Designing a nanobody against a dinitrogenase iron-molybdenum cofactor biosynthesis protein

The target, from Desulfovibrionaceae: MQQRILIPILDNEIAPRFDLATDVLIISLVWVDGKIVDREDKVVVLDHPSPEAVCRLVIVHTVNTVICGGIEGEYYDFLVWKGAEVIDDVVGSTADAMSVLLAGELESGMILQRGDSW

The starting nanobody, numbered sequentially like the target: EVQLLESGGGLVQPGGSLRLSCAASGRTASDLNMGWFRQAPGKGREFVATIRRVRGSTYYGDSVKGRFTISRDNSKNTAYLQMNSLRAEDTAVYYCAAAPPFIRSIMREGNVEYWGQGTQVTVSS

All structures and binding effects here are computed rather than measured, and they could be mistaken.

The first mutant changes T to G at position 28, R to K at 55 and P to L at 101. T28 in CDR1 rests on the target's D33, R55 in CDR2 forms salt bridges with its E105 and E107, and P101 in CDR3 lies against its W31 and G34. For binding, keep or toss? Toss; predicted binding worsens. The mutant has no reliable placement on the target, and the loss cannot be assigned to any one replacement.

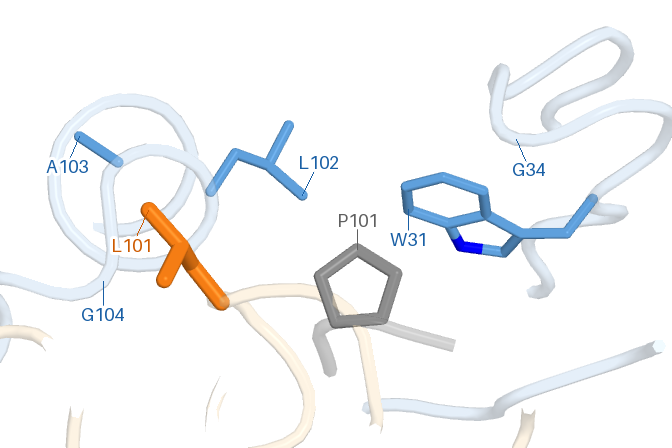
P to L at position 101 near the target's W31, G34 and A103, with the old side chain gray, the new one orange and target residues blue. Only one of the repeated predictions is pictured each time, with dashes for its possible hydrogen bonds; only those that persist from model to model count as bonds in the text.

Take the starting design with R to K at position 55, S to R at 105 and E to A at 113. R55 pairs with the target's E105 and E107. In CDR3, S105 has no steady partner, while E113 hydrogen-bonds to the backbone of the target's D33, close to its like charge. Does this set favour binding or disfavour it? It is predicted to favour it, and becomes the best design so far.

The nanobody shifts. K55 only grazes the target's E107, but R105 forms a salt bridge with E85 and A113 settles on W31. The binder's R52, P101 and F102 gain the target's E107, A103 and L101 respectively, while CDR1 loses contacts with D33 and G34. Adding a charge pair and removing a repulsion may both help.

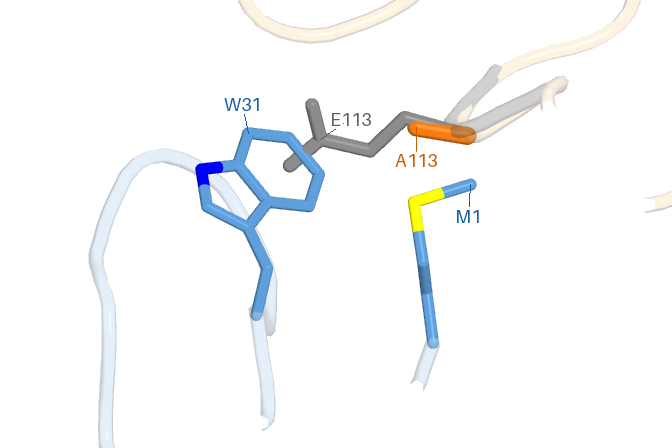
E to A at position 113 beside the target's M1 and W31, with the old binder laid onto the new pose.

Now change R to N at position 52, P to W at 100 and I to L at 103. R52 in CDR2 bonds to the target's G104 backbone and pairs with E107. In CDR3, P100 touches the target's M1 and W31, and I103 its M1 and Q3. Is this mutant worse at binding than the best design so far? Yes, it is predicted to be far worse, with no dependable pose. Asparagine lacks arginine's reach and charge, and tryptophan may crowd proline's site, but their effects cannot be separated.

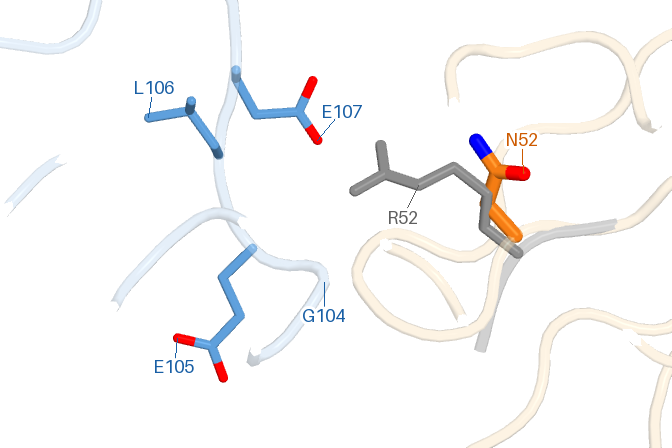
R to N at position 52, laid onto the earlier pose near the target's G104 to E107.

D31 in CDR1 now has no lasting contact with the target. Is D to G at position 31 one to keep or toss? Either; computed binding is about the same, and D31 stays. Glycine makes no steady contact either, which suggests this side chain contributes little in the shifted pose.

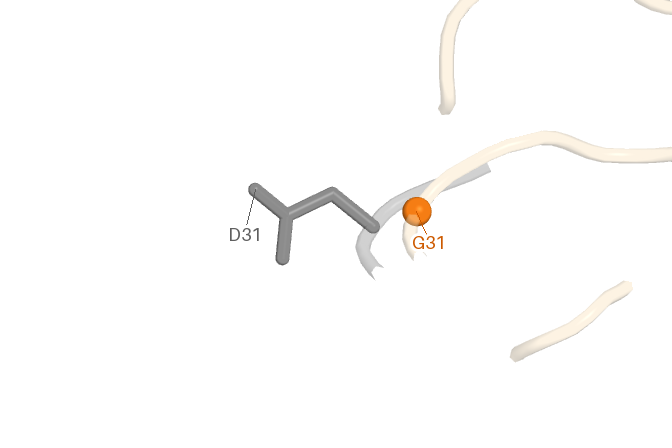
D to G at position 31, with no target residue near enough to draw.

Consider R to Q at position 104, R to H at 105 and R to W at 108, all in CDR3. R104 lies on the target's E85 and I87, pairs with E85 and E107, and bonds to the L106 backbone. R105 also pairs with E85, and R108 brushes the target's G83. Do these replacements favour binding or disfavour it? The prediction is that they disfavour it, and no clear pose emerges. Removing so much positive charge beside an acidic patch is a plausible cause, though no single arginine is shown to be necessary.

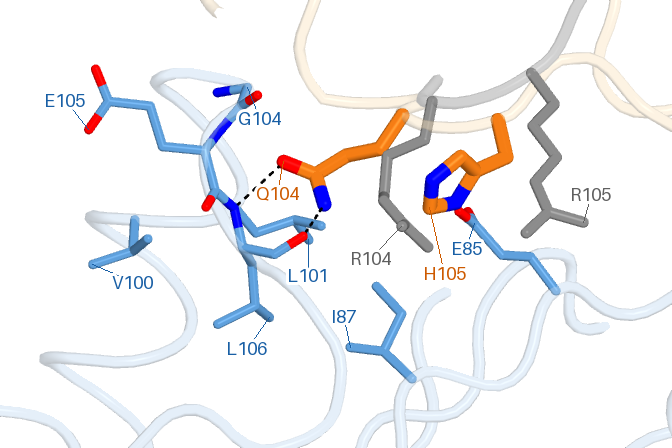
R to Q at position 104 and R to H at 105, near the target's E85, I87 and L106.

Suppose instead R to I at position 104 and R to K at 108, replacing the arginine that reaches the target's E85, I87, L106 and E107 and the one that skims G83. Is this mutant a worse binder than the best design so far? No, it is predicted to be better, and both replacements carry forward.

I104 sits against the target's I87, and K108 hydrogen-bonds to the G83 backbone. The target's E107 trades its salt bridge with R52 for one with K55, and the binder's P101 loosens from A103. A hydrophobic neighbour may suit I87, and the salt bridges from position 104 appear dispensable with R105 still present.

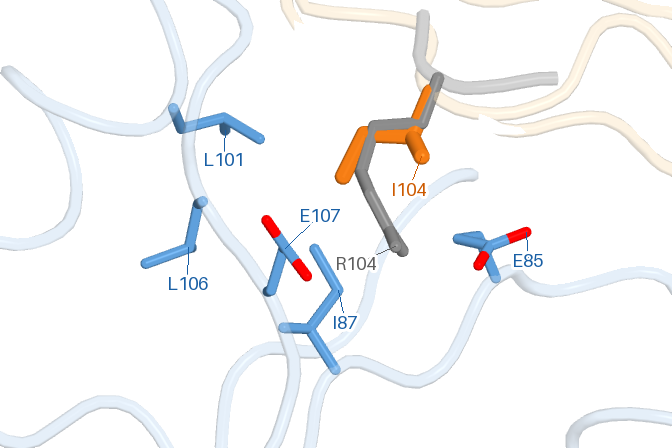
R to I at position 104, near the target's E85, I87 and E107.

Y114 in CDR3 leans on the target's W31 and hydrogen-bonds to D33. Should Y to R at position 114 be kept or tossed? Tossed; modelled binding worsens greatly. Despite its opposite charge, arginine hardly reaches D33, and the W31 contact is gone. The binder's V54 gains the target's G104 and its E1 no longer lies near D33, but these do not compensate. The site probably wants a ring with a polar tip.

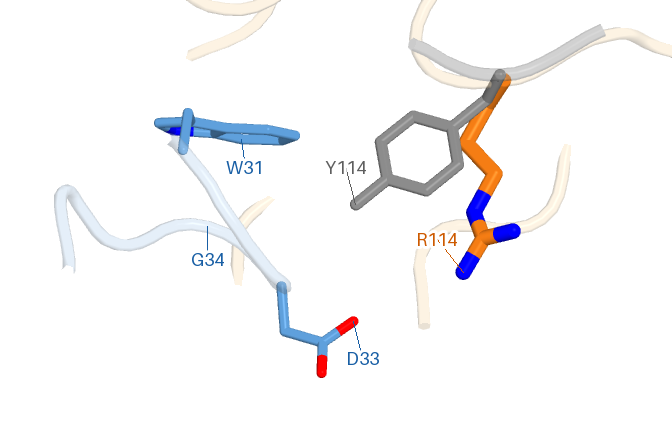
Y to R at position 114, beside the target's W31, D33 and G34.

Another mutant has P to M at position 100, I to M at 104 and Y to V at 114. P100 touches the target's M1 and W31, I104 its I87, and Y114 its W31 and D33. Is binding favoured or disfavoured? Strongly disfavoured, according to the prediction, which finds no trustworthy pose. Losing the tyrosine again may be enough, although the flexible methionines could also fit less well than proline and isoleucine.

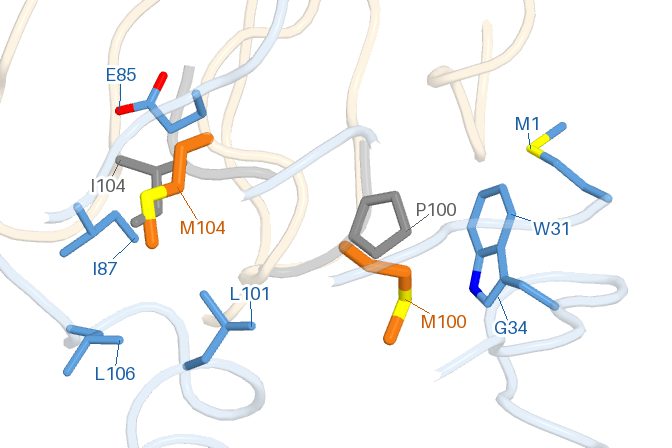
I to M at position 104 and P to M at 100, near the target's I87, M1 and W31.

Try T to Y at position 28, R to L at 53 and P to L at 101. T28 now touches the target's G34, R53 in CDR2 has no steady partner, and P101 only skims the target's L101 to G104, at the end of a helix. Does this mutant bind worse than the best design so far? No, it is expected to bind better, and it takes over.

Y28 covers the target's D33 and G34, the binder's L101 rests on A103, and L53 remains unengaged. K55 adds contact with the target's E105 and F102 with L29, while I103 leaves M1. The larger side chains at 28 and 101 probably fill spare room. Leucine at 101 was also in the first mutant, so a losing combination need not rule out its parts.

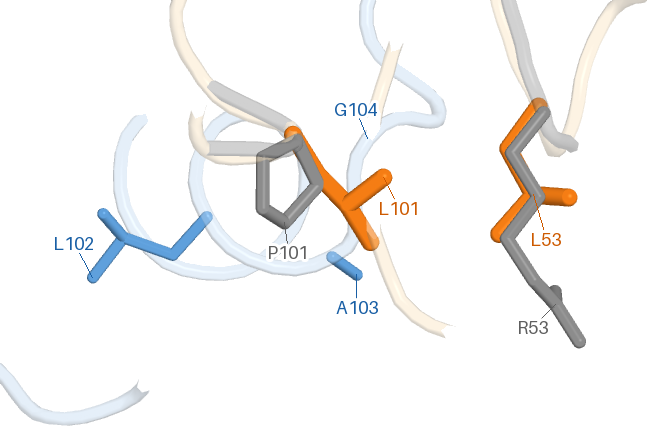
P to L at position 101 and R to L at 53, with the target's L102, A103 and G104.

L32 in CDR1 makes only glancing contact with the target's W31. Keep or toss L to R at position 32? Toss; predicted binding falls sharply, and the mutant finds no settled position. So light a contact hardly explains this. Perhaps leucine supports the binder's own loops, or a charge is unwelcome beside the tryptophan.

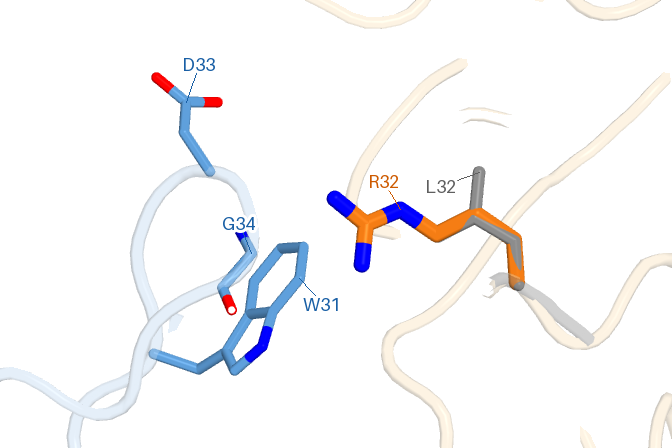
L to R at position 32, laid onto the earlier pose near the target's W31, D33 and G34.

The binder's L101 and K108 rest on the target's A103 and G83 respectively. Do L to A at position 101 and K to R at 108 favour binding or disfavour it? They heavily disfavour predicted binding, leaving no reliable pose. Alanine may be too short to reach the helix. Arginine at 108 allowed a pose in earlier designs, but its share here is unknown.

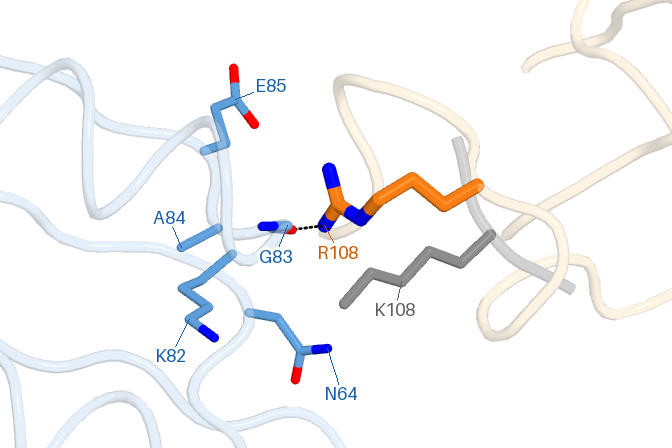
K to R at position 108, near the target's N64, G83 and E85.

Now take R to G at position 52 and I to L at 103. R52 hydrogen-bonds to the target's backbone at G104 and L106, and I103 touches its Q3. Is the mutant worse than the best design so far? Yes, much worse in computed binding, and its placement is uncertain. Glycine has no side chain to make those bonds, a likely cause, though leucine's different branching could matter too.

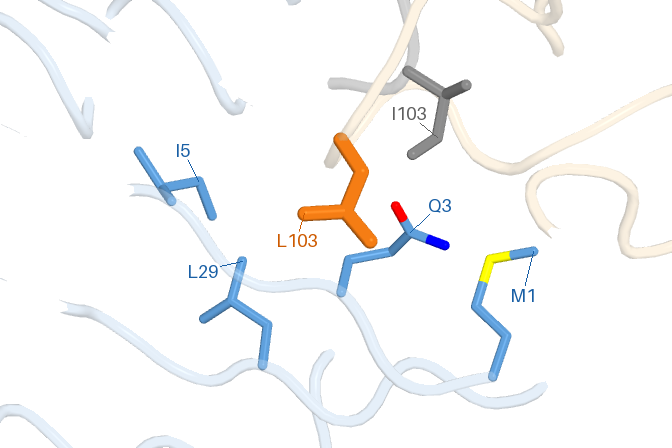
I to L at position 103, laid onto the earlier pose near the target's M1, Q3 and L29.

Y28 covers the target's D33 and G34, and R105 lies along E85 in a salt bridge. With Y to P at position 28 and R to S at 105, keep or toss? Toss; binding is predicted to be far weaker, with no convincing pose. Both sets of contacts are presumably lost. The starting design managed with S105, but it had R104 to pair with E85.

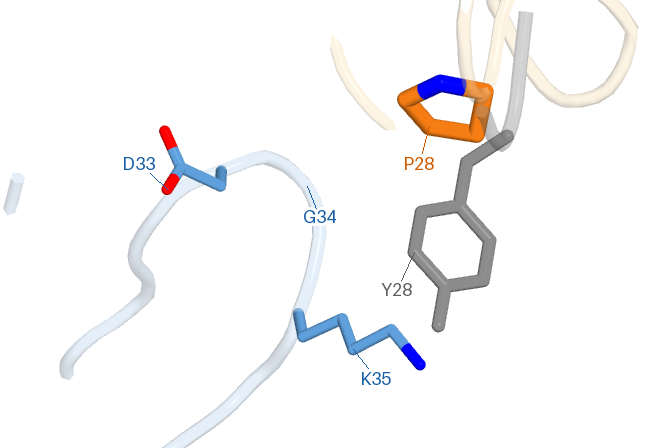
Y to P at position 28, beside the target's D33, G34 and K35.

Does R to N at position 105 alone, replacing the partner of the target's E85, favour binding or disfavour it? It disfavours it by a wide predicted margin, and no firm pose remains. Asparagine is shorter and neutral. With isoleucine at 104, the design seems to depend on position 105 to meet this glutamate's charge.

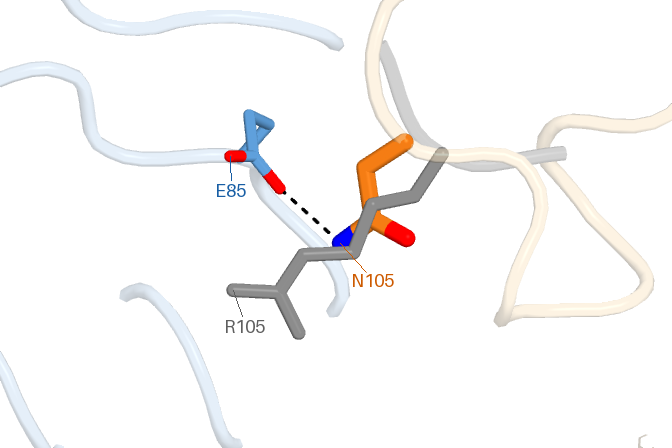
R to N at position 105, beside the target's E85.

Consider V to K at position 54, K to G at 55 and L to P at 101. In CDR2, V54 touches the target's E105, and K55 touches E105 and pairs with E107. The binder's L101 sits on A103. Is this a worse binder than the best design so far? Yes, it is predicted to be worse.

K54 gains a salt bridge with the target's E105 and a hydrogen bond to the A103 backbone, but G55 loses touch and P101 merely brushes the helix. The binder's F102 leaves L29, while I103 regains M1. The new polar contacts apparently do not repay the lost packing and the E107 pairing.

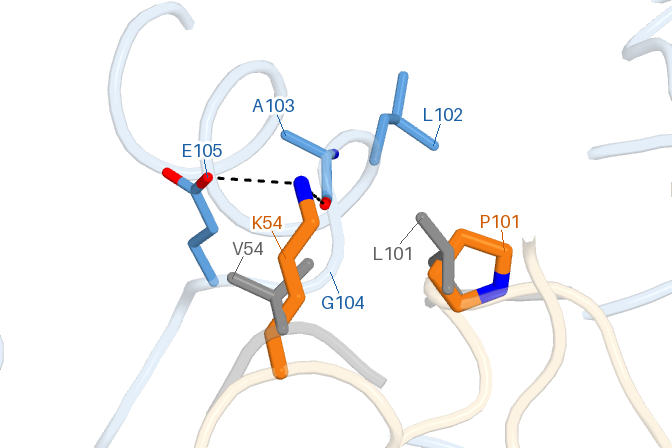
V to K at position 54 and L to P at 101, along the target's L102 to E105.

Take Y to L at position 28, R to Y at 52 and F to Y at 102. Y28 covers the target's D33 and G34, R52 holds its G104 and L106 backbone, and F102 in CDR3 nestles among its Q3, L29, W31, L101 and L102. Keep or toss? Toss; expected binding is far poorer, and the complex is poorly defined. A hydroxyl may sit badly in that mostly hydrophobic site, but losing R52 or Y28 could equally be responsible.

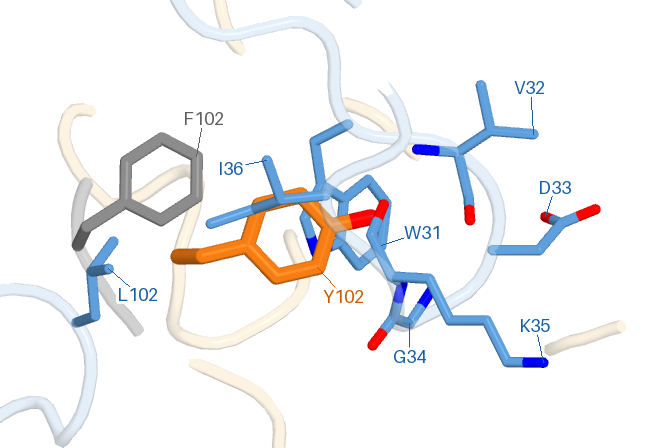
F to Y at position 102, laid onto the earlier pose near the target's W31, G34 and L102.

G110 in CDR3 hydrogen-bonds through its backbone to the target's Q3. Does G to S at position 110 favour binding or disfavour it? It favours predicted binding, and joins the best design so far. Serine makes the same backbone bond and nothing new, so contacts do not explain the gain. It may steady the loop by being less flexible than glycine.

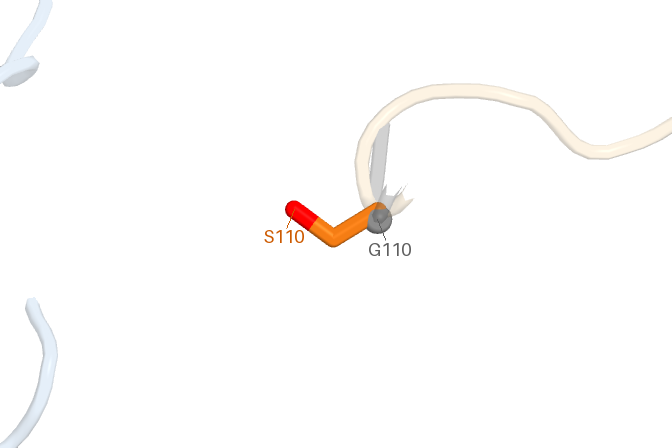
G to S at position 110, with no target residue close enough to show.

R52 still bonds to the target's backbone at G104 and L106. Is a mutant with only R to S at position 52 worse than the best design so far? Yes, its modelled binding is far worse. S52 has no steady contact, and the binder's L32 and I104 also lose the target's W31 and I87. Arginine's long reach seems to hold the wider interface in place, consistent with the other replacements here.

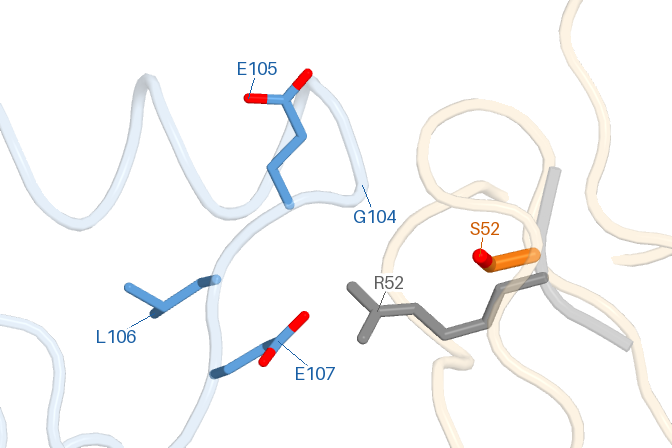
R to S at position 52, near the target's G104 to E107.

The overall best is the design that gained serine at 110. It also carries Y28, L53, K55, L101, I104, R105, K108 and A113, has a confidently modelled interface, and is predicted to bind far better than the start.

Its sequence: EVQLLESGGGLVQPGGSLRLSCAASGRYASDLNMGWFRQAPGKGREFVATIRLVKGSTYYGDSVKGRFTISRDNSKNTAYLQMNSLRAEDTAVYYCAAAPLFIIRIMKESNVAYWGQGTQVTVSS

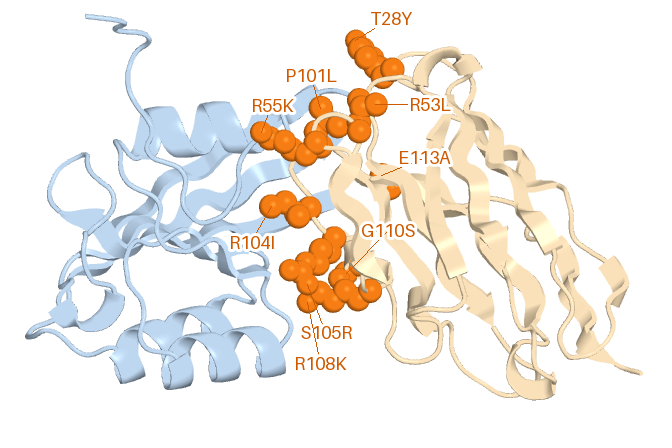
The final complex, with the target pale blue, the binder pale orange and side chains that differ from the start as orange spheres.

The predictions favour a binder that covers the target's hydrophobic surface around W31 and meets the polar groups nearby. The binder's F102 lies among the target's Q3, L29, W31, L101 and L102, while L32, P100, A113 and Y114 surround W31. Single replacements support arginine at 52 for the target's G104 and L106 backbone, arginine at 105 for E85, tyrosine at 114 for W31 and D33, leucine at 32 and serine at 110.

With less certainty, because they arrived in groups, the predictions favour an aromatic at 28, hydrophobic side chains at 101 and 104 for the target's A103 and I87, lysines at 55 and 108 for E107 and the G83 backbone, and a small neutral residue at 113. They argue against short neutral residues at 52 or 105, and against arginine at 32 or 114, even with the target's acidic D33 close by.